Substitutions in a minibinder against 3-demethoxyubiquinol 3-hydroxylase

Target, 3-demethoxyubiquinol 3-hydroxylase from Sphingomonadales: MSELSSQTPLETKISKKERDSMIRVDHAGEYGAIRIYAGQLAIMGDRTGRLSKMITRMAAQEDRHFAGFEKLIQERNVRPTLFQPVWKIAGFALGAATALIGPKTAMACTAAVESEIDEHYKSQMEKLGSDDNQLKNMIADYREDELEHRRHAIEEGAEHIPAYPVFYSLVRLGCRAAIELSKRF

Starting binder: QLFDETIRFLREFRDRFDDHHHHHDDGDRIAVALAFVAYAAEMAFAAALPDLAGNGHHHDDEAEYLYAFQERAHRAFFRFLRRRLRRL

This is the structural model for those sequences.
Amino acid sequence: MSELSSQTPLETKISKKERDSMIRVDHAGEYGAIRIYAGQLAIMGDRTGRLSKMITRMAAQEDRHFAGFEKLIQERNVRPTLFQPVWKIAGFALGAATALIGPKTAMACTAAVESEIDEHYKSQMEKLGSDDNQLKNMIADYREDELEHRRHAIEEGAEHIPAYPVFYSLVRLGCRAAIELSKRF
Amino acid sequence: QLFDETIRFLREFRDRFDDHHHHHDDGDRIAVALAFVAYAAEMAFAAALPDLAGNGHHHDDEAEYLYAFQERAHRAFFRFLRRRLRRL
């Protein structure tokens, strides 16, 4: 005779619906990051150099993250966001537009986006606690890459653009709005 | 790919801007970037409507509206971009 009480230490404190919403949002966010870097490379990638090679490497790391959440989407039968076509366009446009303004503006965009993602992943890890270790370990792994991307963007002069605090805040606000939409739809 | 033609024009703008080597043209760079963002936002709006409606069904009037909207956005953006390129 099986007892659910013997399973209590393994019972999650956060609902499956909430964990599925986390996966949906993170899947959308990693896709958006891929699109941002694709937009930056569309403007900067025809000119080989240290910065375009760095952006290419960061894009490859986002591909790894996206593949991980794609696998979880399939394994856990999670619906991906309905806004994927919007993120496809918006991410690319943000990346291309900021790169068109200049390489430091592209790096400021990266710094803002990665900062928002870092705080978002930190919040998810705190909510997961010791529940769902598979998801938490993935988020922690990918978060380390995002922190490295942010550090590199700052090293490349992100904070030196005119009106950086305003630009940073606007990009972060846009990312936050995208996260909220991806949670709900 | 979406925006393939647009990217070619944006690279032409970038190249002409870089050839001038003057920081006083920073306003043109920002203006073109903002115009492209606005154009992209209009295209994203058109892309979202079928998915938000569920199965992507459209009445003929809706499809005609979306096409006219996209064409207006396309013409407005490329008129702006060509005008800026002539100034360079």

All structures and outcomes below were computed, and none reflects a measured affinity.

1. R14→K + A48→Q changed both main interface helices of the binder. R14 had hydrogen-bonded to the target's I43 backbone, formed a salt bridge with D46 and lain against the like-charged R47; A48 had grazed target V86. The variant scored below the starting design, which remained the current lead. Q48 rested on V86 and K14 on target I43 and L100, but binder residues 11 and 14 both lost their salt bridges to D46, a plausible cost.

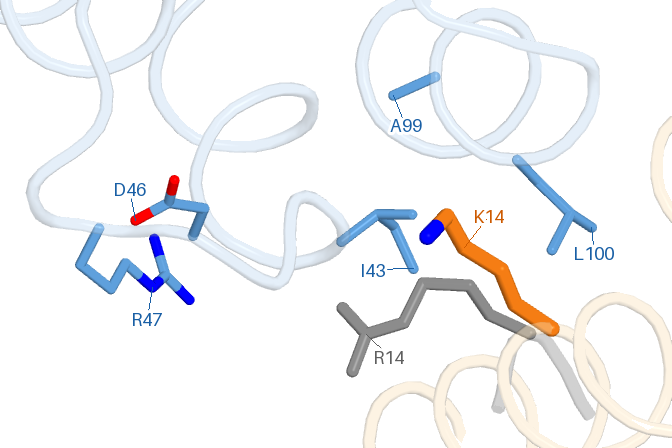
R14→K near target I43, D46, R47 and L100, with the old side chain gray, the new one orange and target residues blue. These views use one predicted model apiece and draw its polar contacts as dashes; the text goes by what most predictions agree on, which may be fewer bonds.

2. F3→Y + L10→F altered two hydrophobic contacts: F3, in the binder's N-terminal loop, had touched target I89 and F92, and L10, in helix 1, target I43. The pair was predicted to be very harmful, and no reliable complex emerged. A hydroxyl on a nonpolar surface or excess bulk beside I43 could have been responsible.

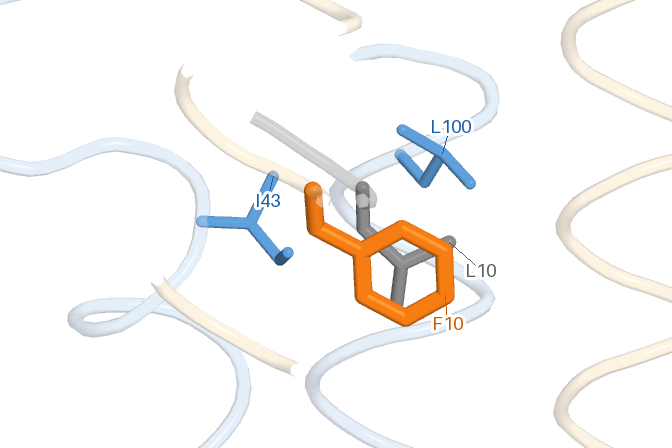
L10→F with target I43 and L100.

3. R14→L + D51→Y removed the arginine's bonds to target I43 and D46 and replaced a helix 2 aspartate that skimmed target L82 and P85. The combination was predicted to be harmless but no better, and was not kept. L14 lay against target R47 and L100, while binder L10 and A33 also reached L100 and R11 kept its salt bridge. Y51 only brushed target L82 and F83. New hydrophobic contact may have offset the lost polar bonds.

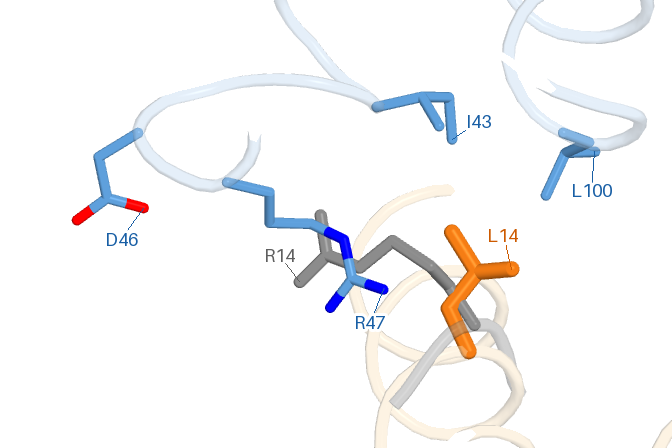
R14→L with target I43, D46, R47 and L100.

4. L2→F + I7→Y + F13→M changed the binder's N-terminal region, where L2 had contacted target I89, I7 had contacted A42 and F92, and F13 had grazed L100. The variant was predicted to bind more weakly than the current lead. F2 scarcely reached I89, Y7 retained only A42, and M13 made no lasting contact. All three sites thus lost hydrophobic contact, which gains elsewhere apparently did not repay.

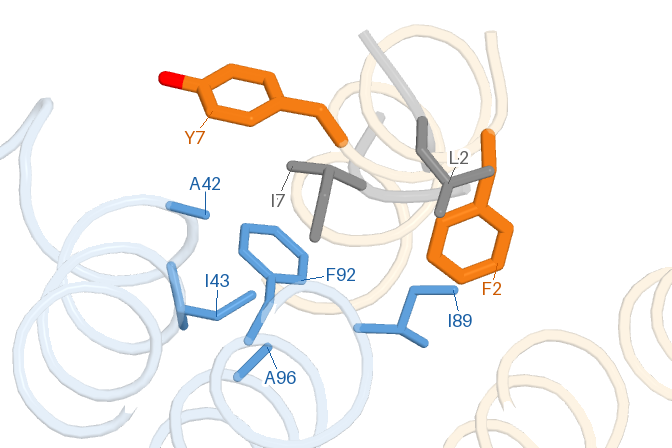
I7→Y and L2→F with target A42, I43, I89 and F92.

5. L10→Y + R11→M + L52→R replaced the leucines touching target I43 and F83, respectively, and an arginine bonded to the target's A42 backbone and D46 side chain. The result scored far below the current lead, with no dependable binding mode. Methionine cannot form the arginine's polar bonds, and both leucine sites became more polar, but these effects could not be separated.

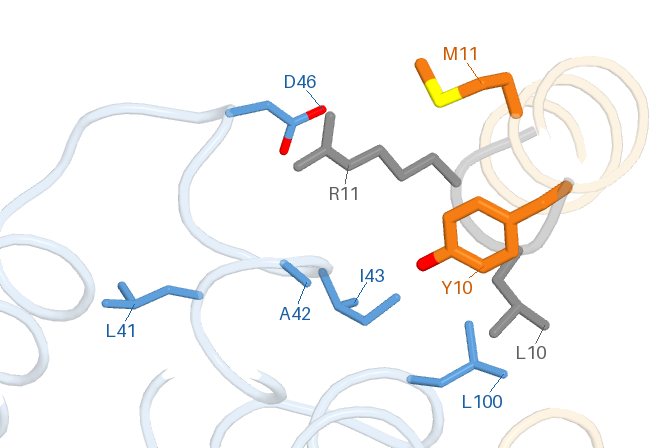
R11→M and L10→Y, overlaid on the earlier design's pose, with target A42, I43, D46 and L100.

6. F36→I + A40→I fell in the middle of binder helix 2, where F36 had rested on target A93 and A40 had lightly touched I89 and A93. The substitutions were predicted to be severely harmful, and the binder could not be placed with confidence. Isoleucine branches close to the backbone and may have crowded this part of the interface or destabilized the helix.

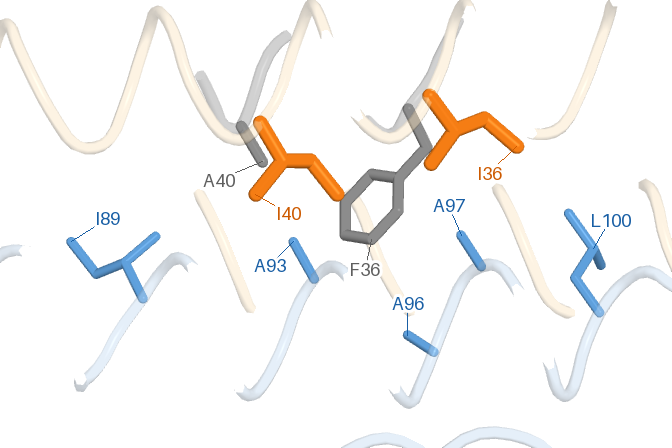
F36→I and A40→I with target I89, A93, A96 and A97.

7. R14→K + D51→S + L52→E changed the arginine facing target I43, D46 and R47, the aspartate near L82 and P85, and the leucine on F83. Predicted binding was weaker than for the current lead. Neither S51 nor E52 held a contact, and K14 again settled on I43 and L100. Salt bridges from binder residues 11 and 14 to D46, and from binder D15 to R47, disappeared. Both the polar losses and the uncovering of F83 may have contributed.

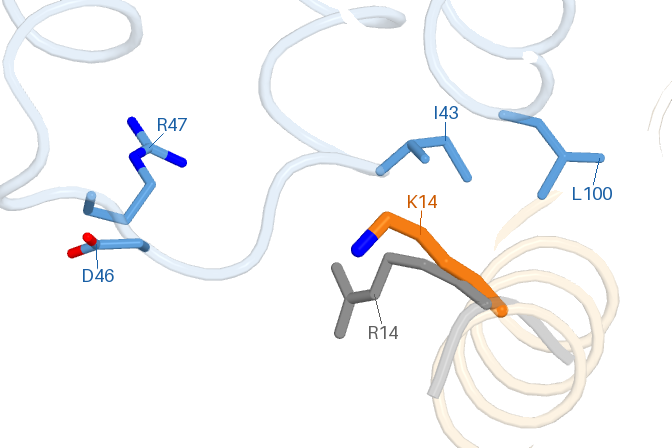
R14→K with target I43, D46, R47 and L100.

8. F3→W + R14→E enlarged the ring touching target I89 and F92 and reversed the charge paired with target D46. This variant scored far below the current lead. W3 kept both partners, but E14 only skimmed target I43 and L100, and binder L2 and I7 lost their contacts with I89 and A42. Repulsion between E14 and D46 was one possible cause, and displacement of neighbors by the larger ring was another.

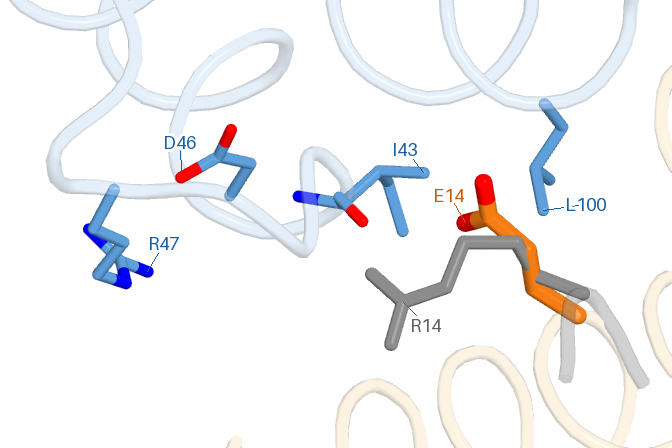
R14→E with target I43, D46, R47 and L100.

9. H59→D + F80→Y changed a binder loop residue and a helix 3 residue, neither in sustained contact with the target. The pair was predicted to be helpful, and the variant became the current lead. Both new residues also stayed off the interface, and the only added contact joined binder F36 to target A97. The contacts did little to explain the gain, which may have arisen through the binder's own fold.

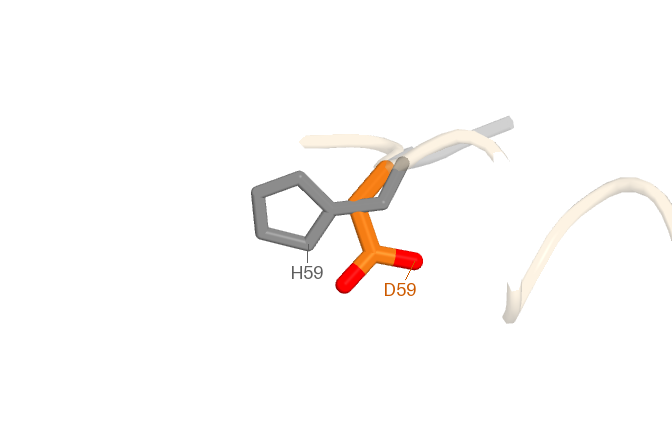
H59→D, with no target residue close enough to be drawn.

10. L10→M + A33→F + L52→F were made in the new lead, in which L10 touched target I43, A33 in helix 2 touched A97 and I101, and L52 touched F83. Together they were predicted to be very harmful, and the modelled placement became unreliable. All three remained hydrophobic, which pointed to shape; a ring may not fit where alanine had met the target helix.

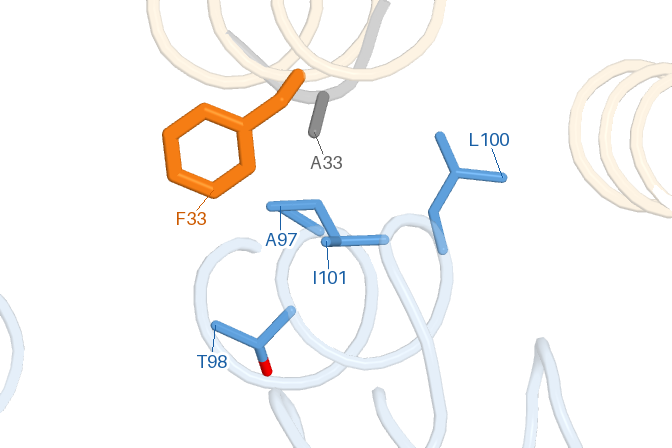
A33→F with target A97, L100 and I101.

11. L10→M + A33→D again changed the binder's contacts with target I43 and with A97 and I101. The variant ranked far below the current lead and gave no credible complex. Aspartate would have put a charge against a nonpolar surface, although M10, shared with trial 10, could have contributed to both results.

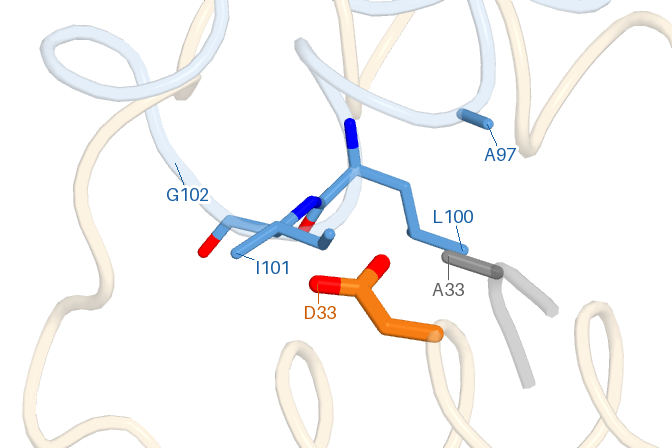
A33→D, overlaid on the earlier design's pose, with target A97, L100 and I101.

12. R11→W + I30→L + F36→H replaced the arginine bonded to target A42 and D46, a helix 2 isoleucine on target I101, and the ring covering target A93 and A97. Binding was predicted to be much weaker, with no trustworthy pose. Loss of the R11 salt bridge, as in trial 5, and a more polar ring at position 36 were both plausible causes.

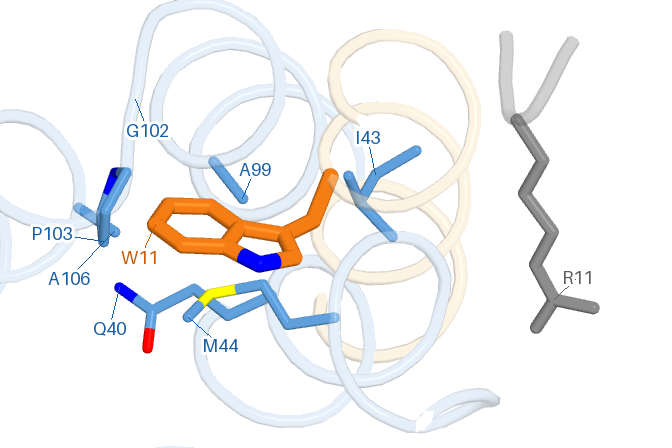
R11→W, overlaid on the earlier design's pose, with target Q40, I43, M44 and A99.

13. F3→M + A44→V involved two binder residues that shared target I89, with F3 also touching F92. The variant scored far below the current lead. V44 reached both I89 and target V86, but M3 kept only F92; binder L2 also lost I89, and F36 lost target A97. The N-terminal loop seemed to have slipped off I89, either for lack of the ring or because valine held it away.

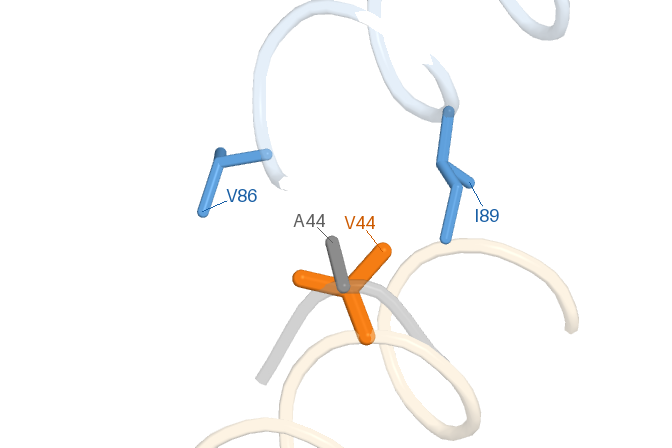
A44→V with target V86 and I89.

14. R29→W + I30→V + A40→V changed binder helix 2. R29 and I30 had both touched target I101, R29 had also hydrogen-bonded to the target's L100 backbone, and A40 had grazed I89 and A93. The set was predicted to be strongly harmful and left the binding mode unresolved. Reduced contact around I101 may have mattered, as may a branched residue at position 40, also present in trial 6.

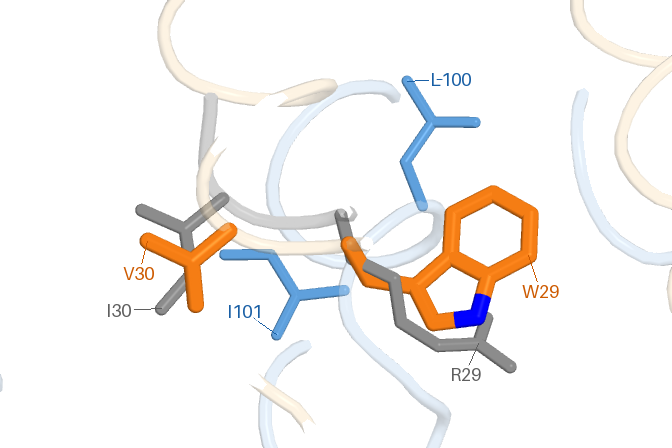
R29→W and I30→V with target L100 and I101.

15. R14→K + A48→Q repeated trial 1 on the current lead, where R14 still bonded to target I43 and D46 and A48 still grazed V86. The pair was again predicted to be harmful. Q48 now hydrogen-bonded to the target's L82 backbone and touched F83 and V86, while K14 lay on I43 and L100. As in every K14 variant, both salt bridges to D46 vanished, and the added contacts apparently did not compensate.

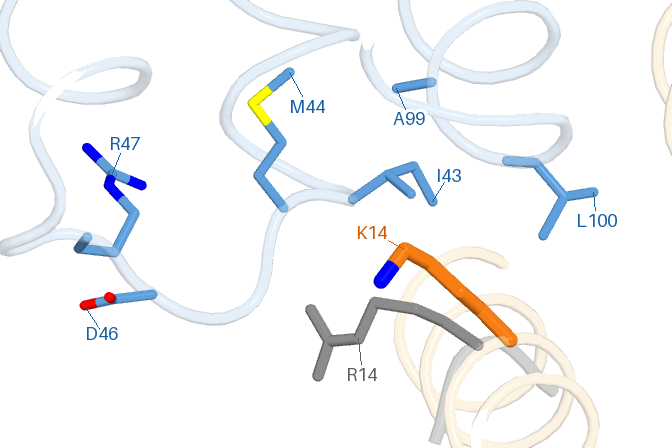
R14→K with target I43, D46, R47 and L100.

16. A33→Q + A40→K + A44→V enlarged three alanines along binder helix 2, which had faced target A97 and I101, I89 and A93, and I89, respectively. The design scored far below the current lead, and no convincing complex was obtained. The larger side chains, two of them polar, probably kept the helix from lying close to the hydrophobic target surface.

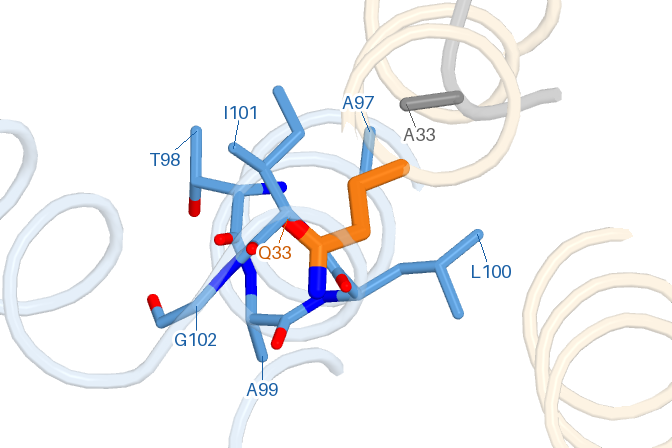
A33→Q, overlaid on the earlier design's pose, with target A97, L100 and I101.

17. T6→A + D25→S + V37→L changed two binder residues without stable target contact, in helix 1 and a loop, and a helix 2 valine that just reached target A97. The variant was predicted to bind more tightly and became the current lead. L37 lay against target A93 and A97, and binder F17 gained target L100, although F36 gave up A97. Leucine probably filled the space over the two alanines better, but its effect was not isolated from A6 and S25, which remained off the interface.

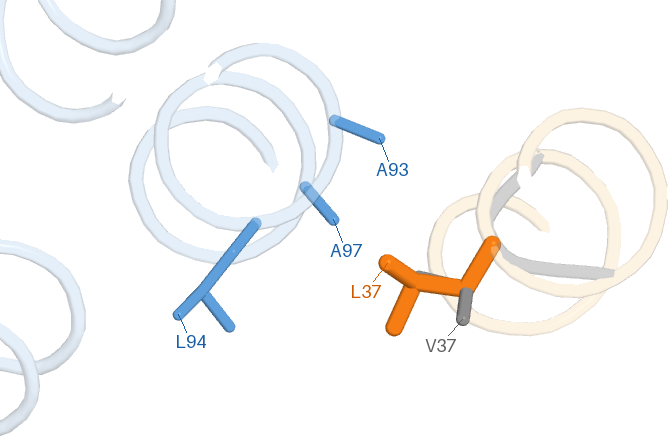
V37→L with target A93, L94 and A97.

The best design came from trial 17 and carried T6→A + D25→S + V37→L + H59→D + F80→Y. It scored above the starting design and had a confidently predicted interface.

Final binder: QLFDEAIRFLREFRDRFDDHHHHHSDGDRIAVALAFLAYAAEMAFAAALPDLAGNGHHDDDEAEYLYAFQERAHRAFFRYLRRRLRRL

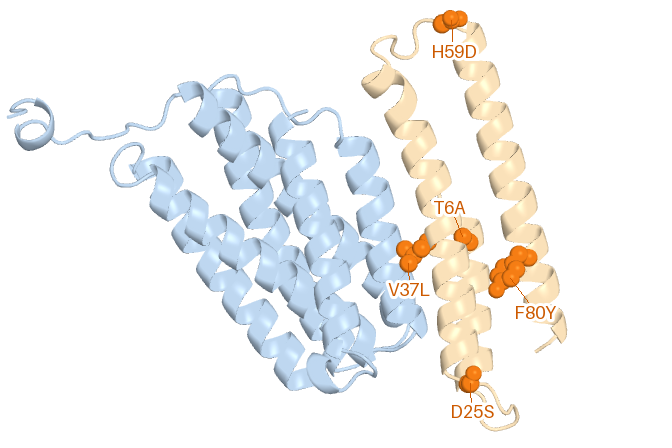
The final complex, with the target pale blue, the binder pale orange and side chains that differ from the start as orange spheres.

Overall, the predictions favored a close hydrophobic fit along the target surface from F83 to I101. On the binder, this meant L2 and an aromatic F3 at target I89, with F3 and I7 covering F92, and L10 on target I43. It also meant F36 and L37 over target A93 and A97; F17, R29, I30 and V32 around L100 and I101; and L52 on F83. Small side chains were favored at binder positions 33, 40 and 44, where every variant with a larger residue scored far lower.

At the polar edge, the predictions favored binder R11 paired with target D46, and acidic D15 and D18 facing R47. Binder position 14 suited arginine and, alongside Y51, tolerated leucine, whereas lysine and glutamate appeared only in lower-scoring designs. The predictions argued against replacing F3, L10, R11 or F36, and against adding charge to the hydrophobic face. Because substitutions were always tested in groups, these preferences remain inferences at any single position.